# Redesigning a minibinder against a clostridial ferritin/DPS protein

The target is a ferritin/DPS domain-containing protein from Clostridia.

Target sequence: MDYEKKELLNQLHGPVNVPHVNEPYPPIKVMEANPRYARILLESYAGNVSEMTAINLYLYHHYDSDDELPEFADIVEAVAIVEMHHLEILAKLIILLGGDPRYHGSDGAWWSGRYVDYLTGEPCLQIHADIRAESAAITQYRQQIIAIDDPYVQAMLQRIIKDEQLHLAIFRKLLNKYCPKPSCKP

Starting binder: MTPEEKREETVAFMVWYSKAMQAQLGPEGYPIDEEAVYKRLEIYLDTPEDVRIARALVLELLR

Predicted structure:
Amino acid sequence: MDYEKKELLNQLHGPVNVPHVNEPYPPIKVMEANPRYARILLESYAGNVSEMTAINLYLYHHYDSDDELPEFADIVEAVAIVEMHHLEILAKLIILLGGDPRYHGSDGAWWSGRYVDYLTGEPCLQIHADIRAESAAITQYRQQIIAIDDPYVQAMLQRIIKDEQLHLAIFRKLLNKYCPKPSCKP
Amino acid sequence: MTPEEKREETVAFMVWYSKAMQAQLGPEGYPIDEEAVYKRLEIYLDTPEDVRIARALVLELLR
């Protein structure tokens, strides 16, 4: 990473290198092993709506948009790094709950690169897809908080949601900055 | 949250999830499968009765 690009990433959140909220993650703990809860978390780990999908979606958008929209490309790379931390947290929780964090969702279907919405050559559509991905992640994590009666897991998912809300806000700002809507016409 | 409220939220989530996947993948890429709906509800809900009730509602709302 060149010095100019590194300096830009450091300025996204003041002194931090990546876009996450300035709050610590709570301890990675569970009340007790629960294989059903492990299966629930597998969906956000490597299902269709998942950290694995988000990482690869943002990495592809980074590769594809770097020439045309370098600020977006740099930001999605930084966001992908945060999603890698979320992936690690979920993997550790899955193990503590008695699961095995292989790359498949709750139904056992292996993660697939076709879950990624590539949108080659279309940075504004890519930003829209990234907004949808963040919104879906928040919706799914909220449902998992409802389904999982474990206060340690709930606290961690609530903390992860804060990062996703920050990402959503960042992508909305990018959309407004680079993709102004034309006049509405019937 | 009461068990009924949890069931109601889970039904709403499953309808939303199914519609989102069909919009992304098309009906051929994500067909509504009664067994798949059952398996997903089984992991989210605590009792077989809640799963049975929720499954019926999800399938009705997706018709």

Every structure and binding outcome here was computed rather than measured.

## 1. Phe13 to Tyr, Leu45 to Phe

With Phe13 to Tyr and Leu45 to Phe, predicted binding was better, and this variant became the working design. Phe13, on the binder's first helix, had rested against the target's Thr139, Gln140 and Gln143. Tyrosine, which adds a hydroxyl suited to this polar patch, stayed against the glutamines and hydrogen-bonded to Gln140. Loop position 45 only grazed the target's Arg36 either way, so Tyr13 seemed the likelier contributor.

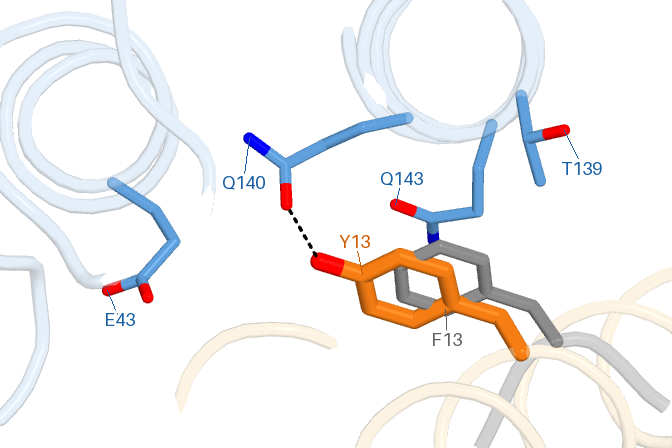
Phe13 to Tyr near the target's Thr139, Gln140 and Gln143, with the old side chain gray, the new one orange and target residues blue. Only one of the repeated predictions is pictured each time, with dashes for its possible hydrogen bonds; a bond that most other predictions lack is treated as absent in the text.

## 2. Glu9 to Ala, Leu25 to Tyr

The binder with Glu9 to Ala and Leu25 to Tyr was a far stronger predicted hit, and both changes were kept. On the first helix, Tyr25 traded leucine's contact with the target's Tyr115 for a hydrogen bond to Asn48. Ala9 lay against the target's Ile146 as glutamate had, without placing a charge beside that greasy side chain. Either change could have helped.

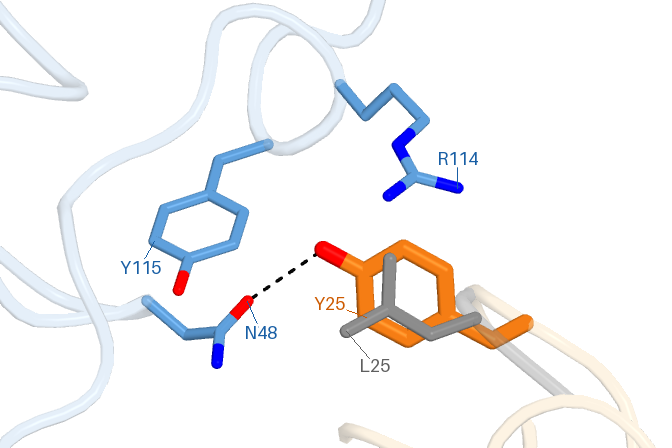
Leu25 to Tyr, with the target's Asn48, Arg114 and Tyr115.

## 3. Lys6 to Arg, Tyr25 to Asn

Changing Lys6 to Arg and Tyr25 to Asn made the modelled binding far worse, so the working design stood. Asn25 had no stable contact with the target, probably being too short to reach Asn48. Arg6, near the start of the first helix, also loosened lysine's contact with the target's Ile146.

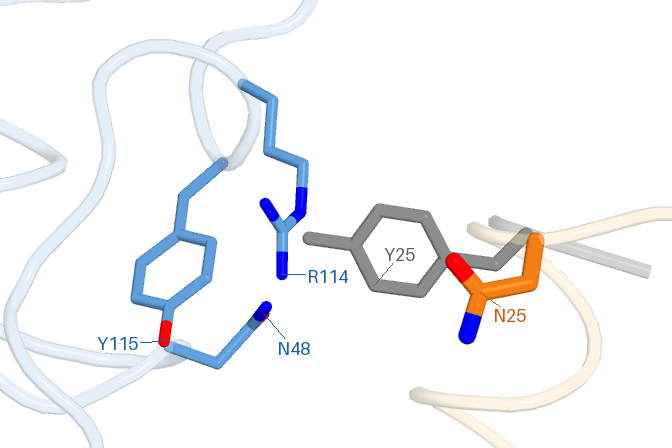
Tyr25 to Asn, with the target's Asn48, Arg114 and Tyr115.

## 4. Met1 to Ile, Tyr17 to Glu, Arg40 to Leu

Once the binder acquired Met1 to Ile, Tyr17 to Glu and Arg40 to Leu, the complex was predicted to be far less stable, and the variant was dropped. It could not be placed reliably on the target. Previously, Met1 had touched the target's Ile146, Tyr17 on the first helix had hydrogen-bonded to Glu43, and Arg40 on the second had formed salt bridges with Glu43 and Asp107. Adding a negative charge and removing a positive one plausibly clashed with this acidic patch.

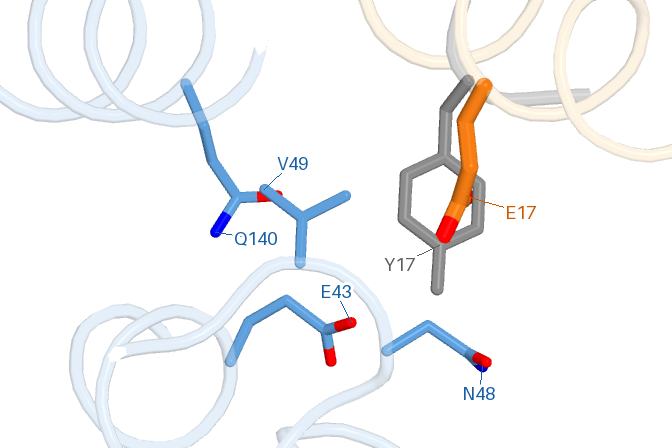
Tyr17 to Glu, laid onto the earlier design's pose, with the target's Glu43, Asn48, Val49 and Gln140.

## 5. Lys39 to Arg, Arg40 to His, Ile43 to Pro

The variant with Lys39 to Arg, Arg40 to His and Ile43 to Pro seemed to bind more strongly in the prediction, and it became the working design. All three changes lay on the second helix. Where lysine had hardly made contact, the binder's Arg39 hydrogen-bonded to the backbone of the target's Asp107 and, through its own backbone, to the target's Arg39. His40 gave up arginine's salt bridges but rested on the target's Glu43.

Pro43 kept isoleucine's contacts with the target's Arg39 and Ile40 and added packing and a backbone hydrogen bond with Arg36. The binder's Glu42 also gained a salt bridge to the target's Arg39. No single change could be credited.

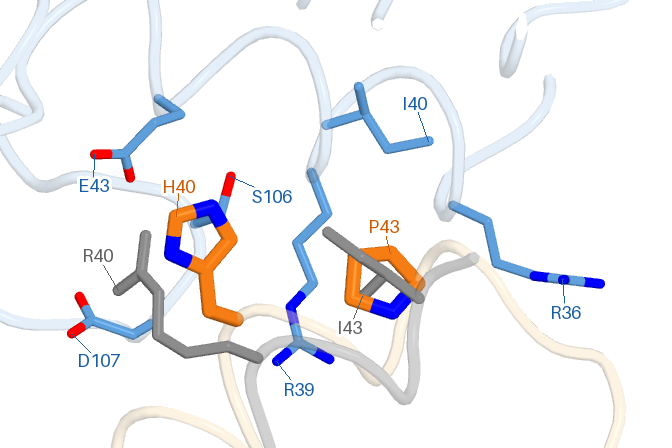
Ile43 to Pro and Arg40 to His, with the target's Arg36, Arg39, Ile40, Glu43, Ser106 and Asp107.

## 6. Met21 to Val, Phe45 to Asn

The Met21 to Val and Phe45 to Asn changes hurt predicted binding badly and were discarded. Met21, on the first helix, had leaned on the target's Asn48, and the shorter, branched valine lost that contact. Asn45 preserved the backbone hydrogen bond that Phe45 by now made to the target's Arg36, leaving position 21 the more visible suspect.

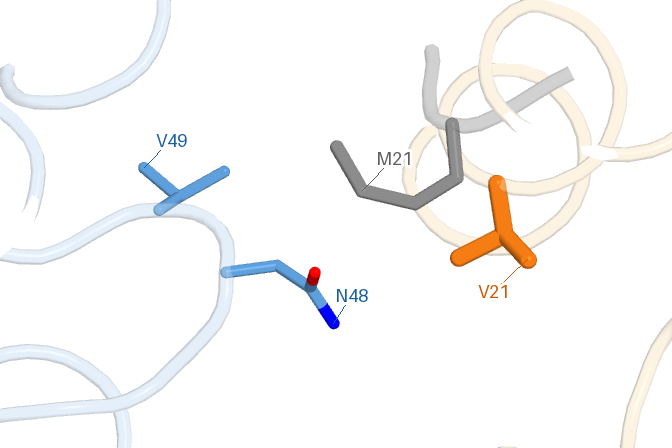
Met21 to Val, with the target's Asn48 and Val49.

## 7. Lys6 to Arg, Met21 to Ala

Under Lys6 to Arg and Met21 to Ala, computed binding was far worse, and neither was kept. Ala21 still touched the target's Asn48, and Arg6 gained a hydrogen bond to the backbone of Ile146. The contacts did not explain the drop, although alanine offers much less packing surface than methionine.

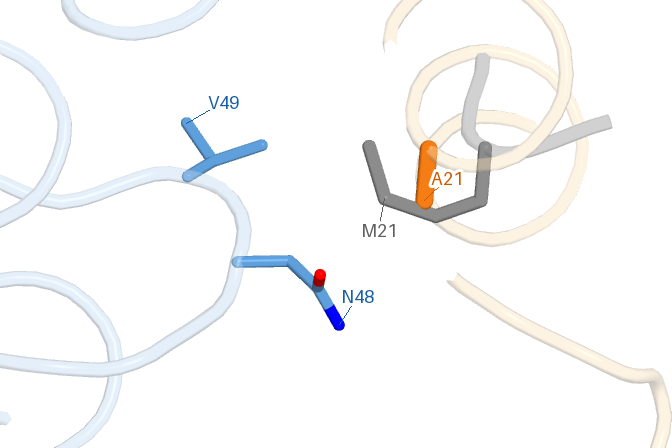
Met21 to Ala, with the target's Asn48 and Val49.

## 8. Lys6 to Trp, Pro43 to Trp

The binder carrying Lys6 to Trp and Pro43 to Trp was a far weaker predicted hit, with no dependable binding pose, and was set aside. Lys6 had only brushed the target, whereas Pro43 had nestled against its Arg36, Arg39 and Ile40. Tryptophan may have been too bulky there.

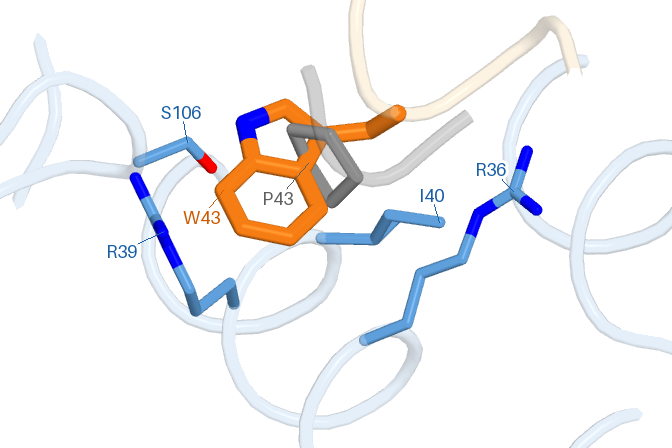
Pro43 to Trp, with the target's Arg36, Arg39, Ile40 and Ser106.

## 9. Ala9 to Leu, Pro43 to Met

Changing Ala9 to Leu and Pro43 to Met weakened modelled binding, so the working design stayed. Leu9 sat more firmly on the target's Ile146, and Met43 covered proline's partners and reached Ser106. However, the backbone hydrogen bond from position 43 to the target's Arg36 disappeared, and His40 shifted from the target's Glu43 to Asp107. The extra packing apparently did not compensate.

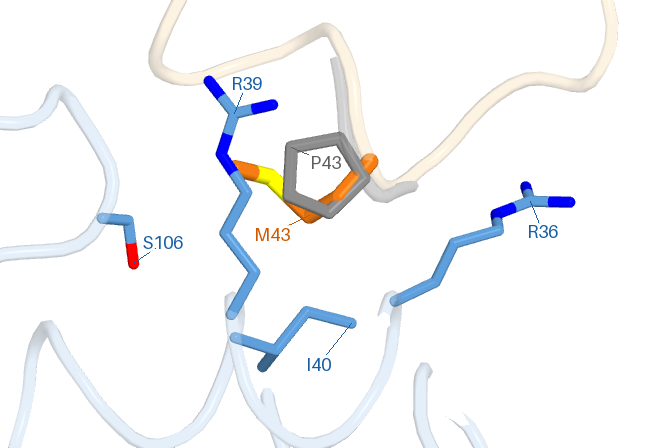
Pro43 to Met, with the target's Arg36, Arg39, Ile40 and Ser106.

## 10. Met21 to Leu, Phe45 to Leu

Given Met21 to Leu and Phe45 to Leu, the complex was expected to be far less stable, and both were rejected. Leu21 still met the target's Asn48, but the binder's Tyr17 lost its hydrogen bond to that residue. Leu45 lost the backbone bond to the target's Arg36. Even these conservative swaps seemed to disturb the polar contacts around them.

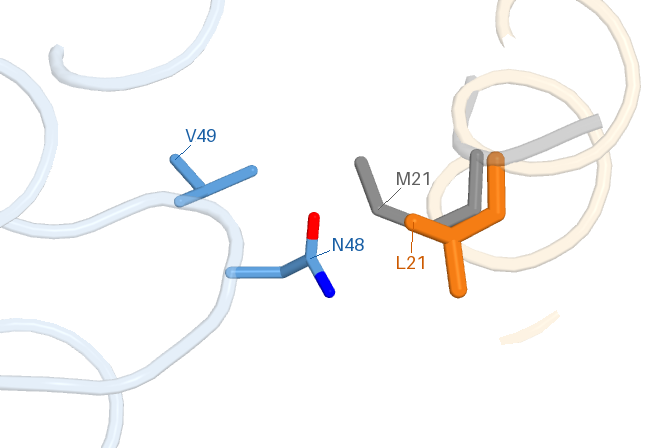
Met21 to Leu, with the target's Asn48 and Val49.

## 11. Arg39 to Val, His40 to Tyr

The Arg39 to Val and His40 to Tyr variant appeared to bind less strongly in the model and was not kept. Tyr40 spread beyond the target's Glu43 to Ser106 and Asp107. Val39 still touched Asp107 but, lacking a polar side chain, could not hydrogen-bond to its backbone. Losing that bond and a positive charge beside an aspartate may have outweighed the wider contact.

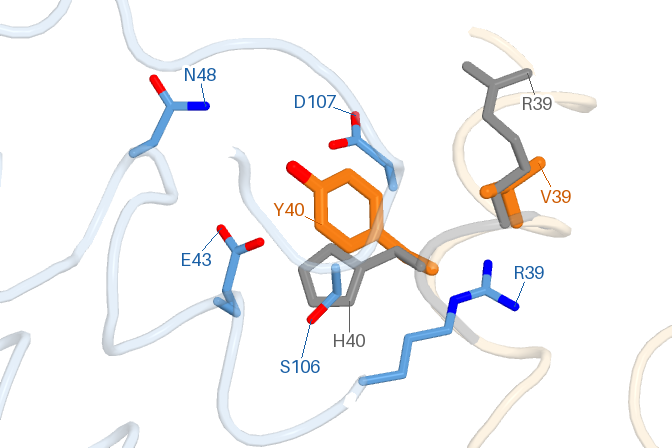
His40 to Tyr and Arg39 to Val, with the target's Arg39, Glu43, Asn48, Ser106 and Asp107.

## 12. Tyr17 to Asn, Gln24 to Tyr

The Tyr17 to Asn and Gln24 to Tyr changes sharply reduced predicted binding and were dropped. Tyr17 had hydrogen-bonded to the target's Glu43 and Asn48 while lying against Val49. The smaller asparagine abandoned these for a bond to Gln140. Further along the helix, Tyr24 replaced glutamine's hydrogen bond to the backbone of the target's Tyr115 with glancing contacts. Both losses probably mattered.

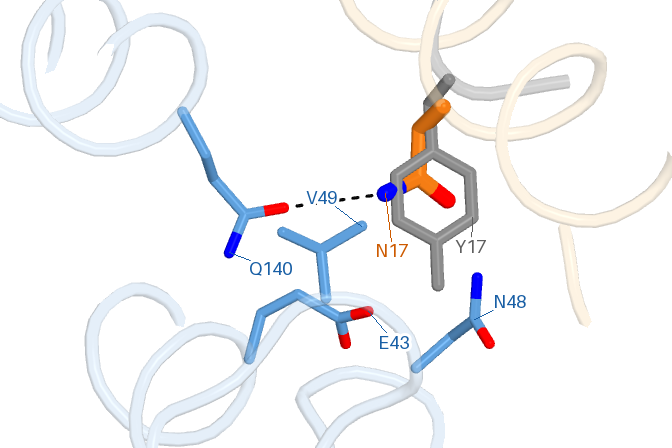
Tyr17 to Asn, with the target's Glu43, Asn48, Val49 and Gln140.

## 13. Pro43 to Ile, Phe45 to Gln

With Pro43 to Ile and Phe45 to Gln, predicted binding was far worse, and the working design was retained. Ile43 kept the backbone bond to the target's Arg36 but no longer packed against it, while Gln45 lost its backbone bond to the same residue. The binder's Arg39 also lost its bond to the target's Arg39, suggesting that this whole stretch fitted less closely.

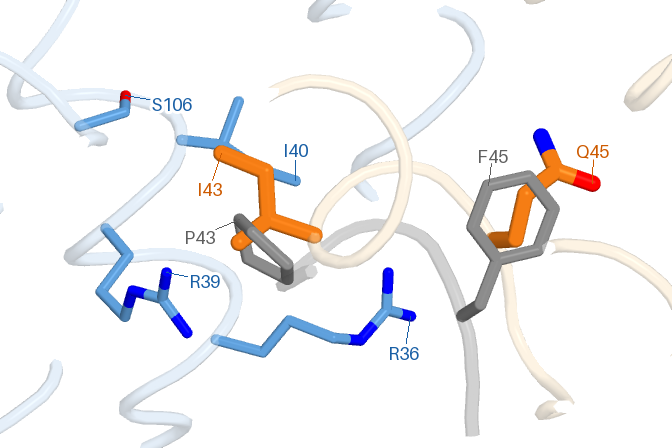
Pro43 to Ile and Phe45 to Gln, with the target's Arg36, Arg39, Ile40 and Ser106.

## 14. Tyr17 to Trp, Pro43 to Phe, Tyr44 to Gly

The binder with Tyr17 to Trp, Pro43 to Phe and Tyr44 to Gly was a far weaker predicted hit, lacked a trustworthy pose and was discarded. The changes removed Tyr17's hydroxyl, enlarged position 43 and stripped away the Tyr44 ring that had covered the target's Ile40 and Ala147. Glycine also tends to destabilize helices. Any of these could have been responsible.

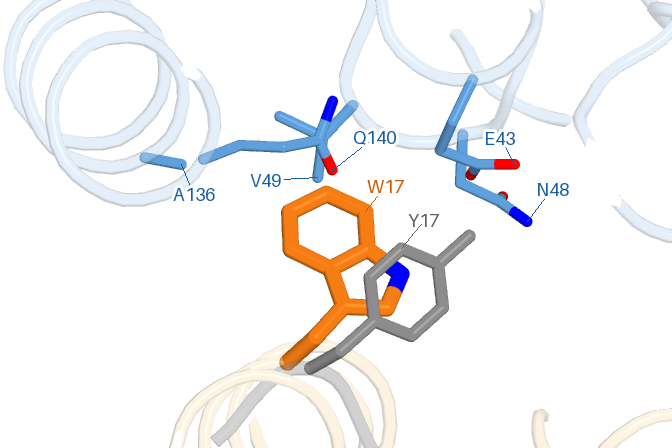
Tyr17 to Trp, laid onto the earlier design's pose, with the target's Glu43, Asn48, Val49, Ala136 and Gln140.

## 15. Tyr25 to Leu, Arg39 to Lys

Changing Tyr25 to Leu and Arg39 to Lys made computed binding worse, so neither starting residue was restored. Leu25 lost the hydrogen bond to the target's Asn48 and only skimmed Arg114. Lys39 still touched the target's Asp107 but missed its backbone. Since lysine is also positive, arginine's reach and hydrogen bonding may have mattered beyond charge.

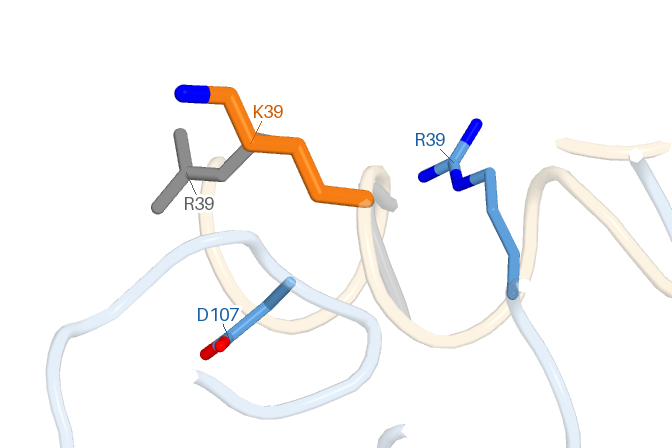
Arg39 to Lys, with the target's Arg39 and Asp107.

## What this target wants

The best design was variant 5, with a confidently modelled interface and far better predicted binding than the start. It carried Ala9, Tyr13, Tyr25, Arg39, His40, Pro43 and Phe45.

Final binder: MTPEEKREATVAYMVWYSKAMQAQYGPEGYPIDEEAVYRHLEPYFDTPEDVRIARALVLELLR

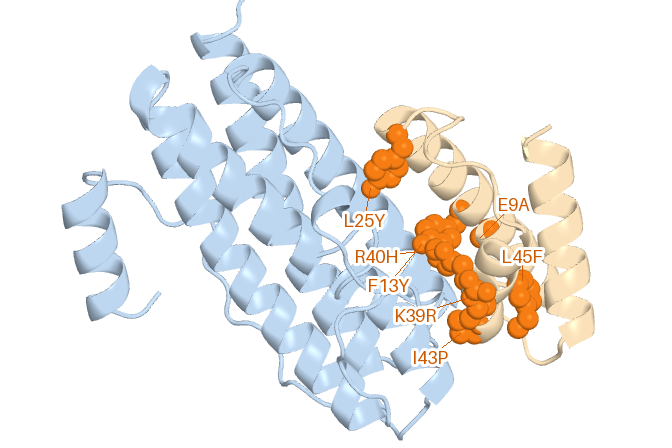
The final complex, with the target pale blue, the binder pale orange and side chains that differ from the start as orange spheres.

Changes always came in groups, so preferences at single positions are inferences. On the binder's first helix, the predictions favored side chains that reach polar partners: Tyr13 to the target's Gln140, Tyr17 to Glu43 and Asn48, Gln24 to the Tyr115 backbone, and Tyr25 to Asn48. They also favored flexible Met21 against the target's Asn48. Trp16, never varied, covered the target's Ala136 and Thr139.

On the second helix and following loop, they favored Arg39 and His40 facing the target's acidic Asp107 and Glu43, and compact Pro43 with aromatic Tyr44 over its Ile40. Phe45 and Asp46 engaged the target's Arg36 through a backbone bond and a salt bridge.

The predictions disfavored variants that replaced Tyr17, Met21, Tyr25, Arg39 or Phe45, or put a larger residue at position 43. Extra packing did not rescue those that gave up hydrogen bonds.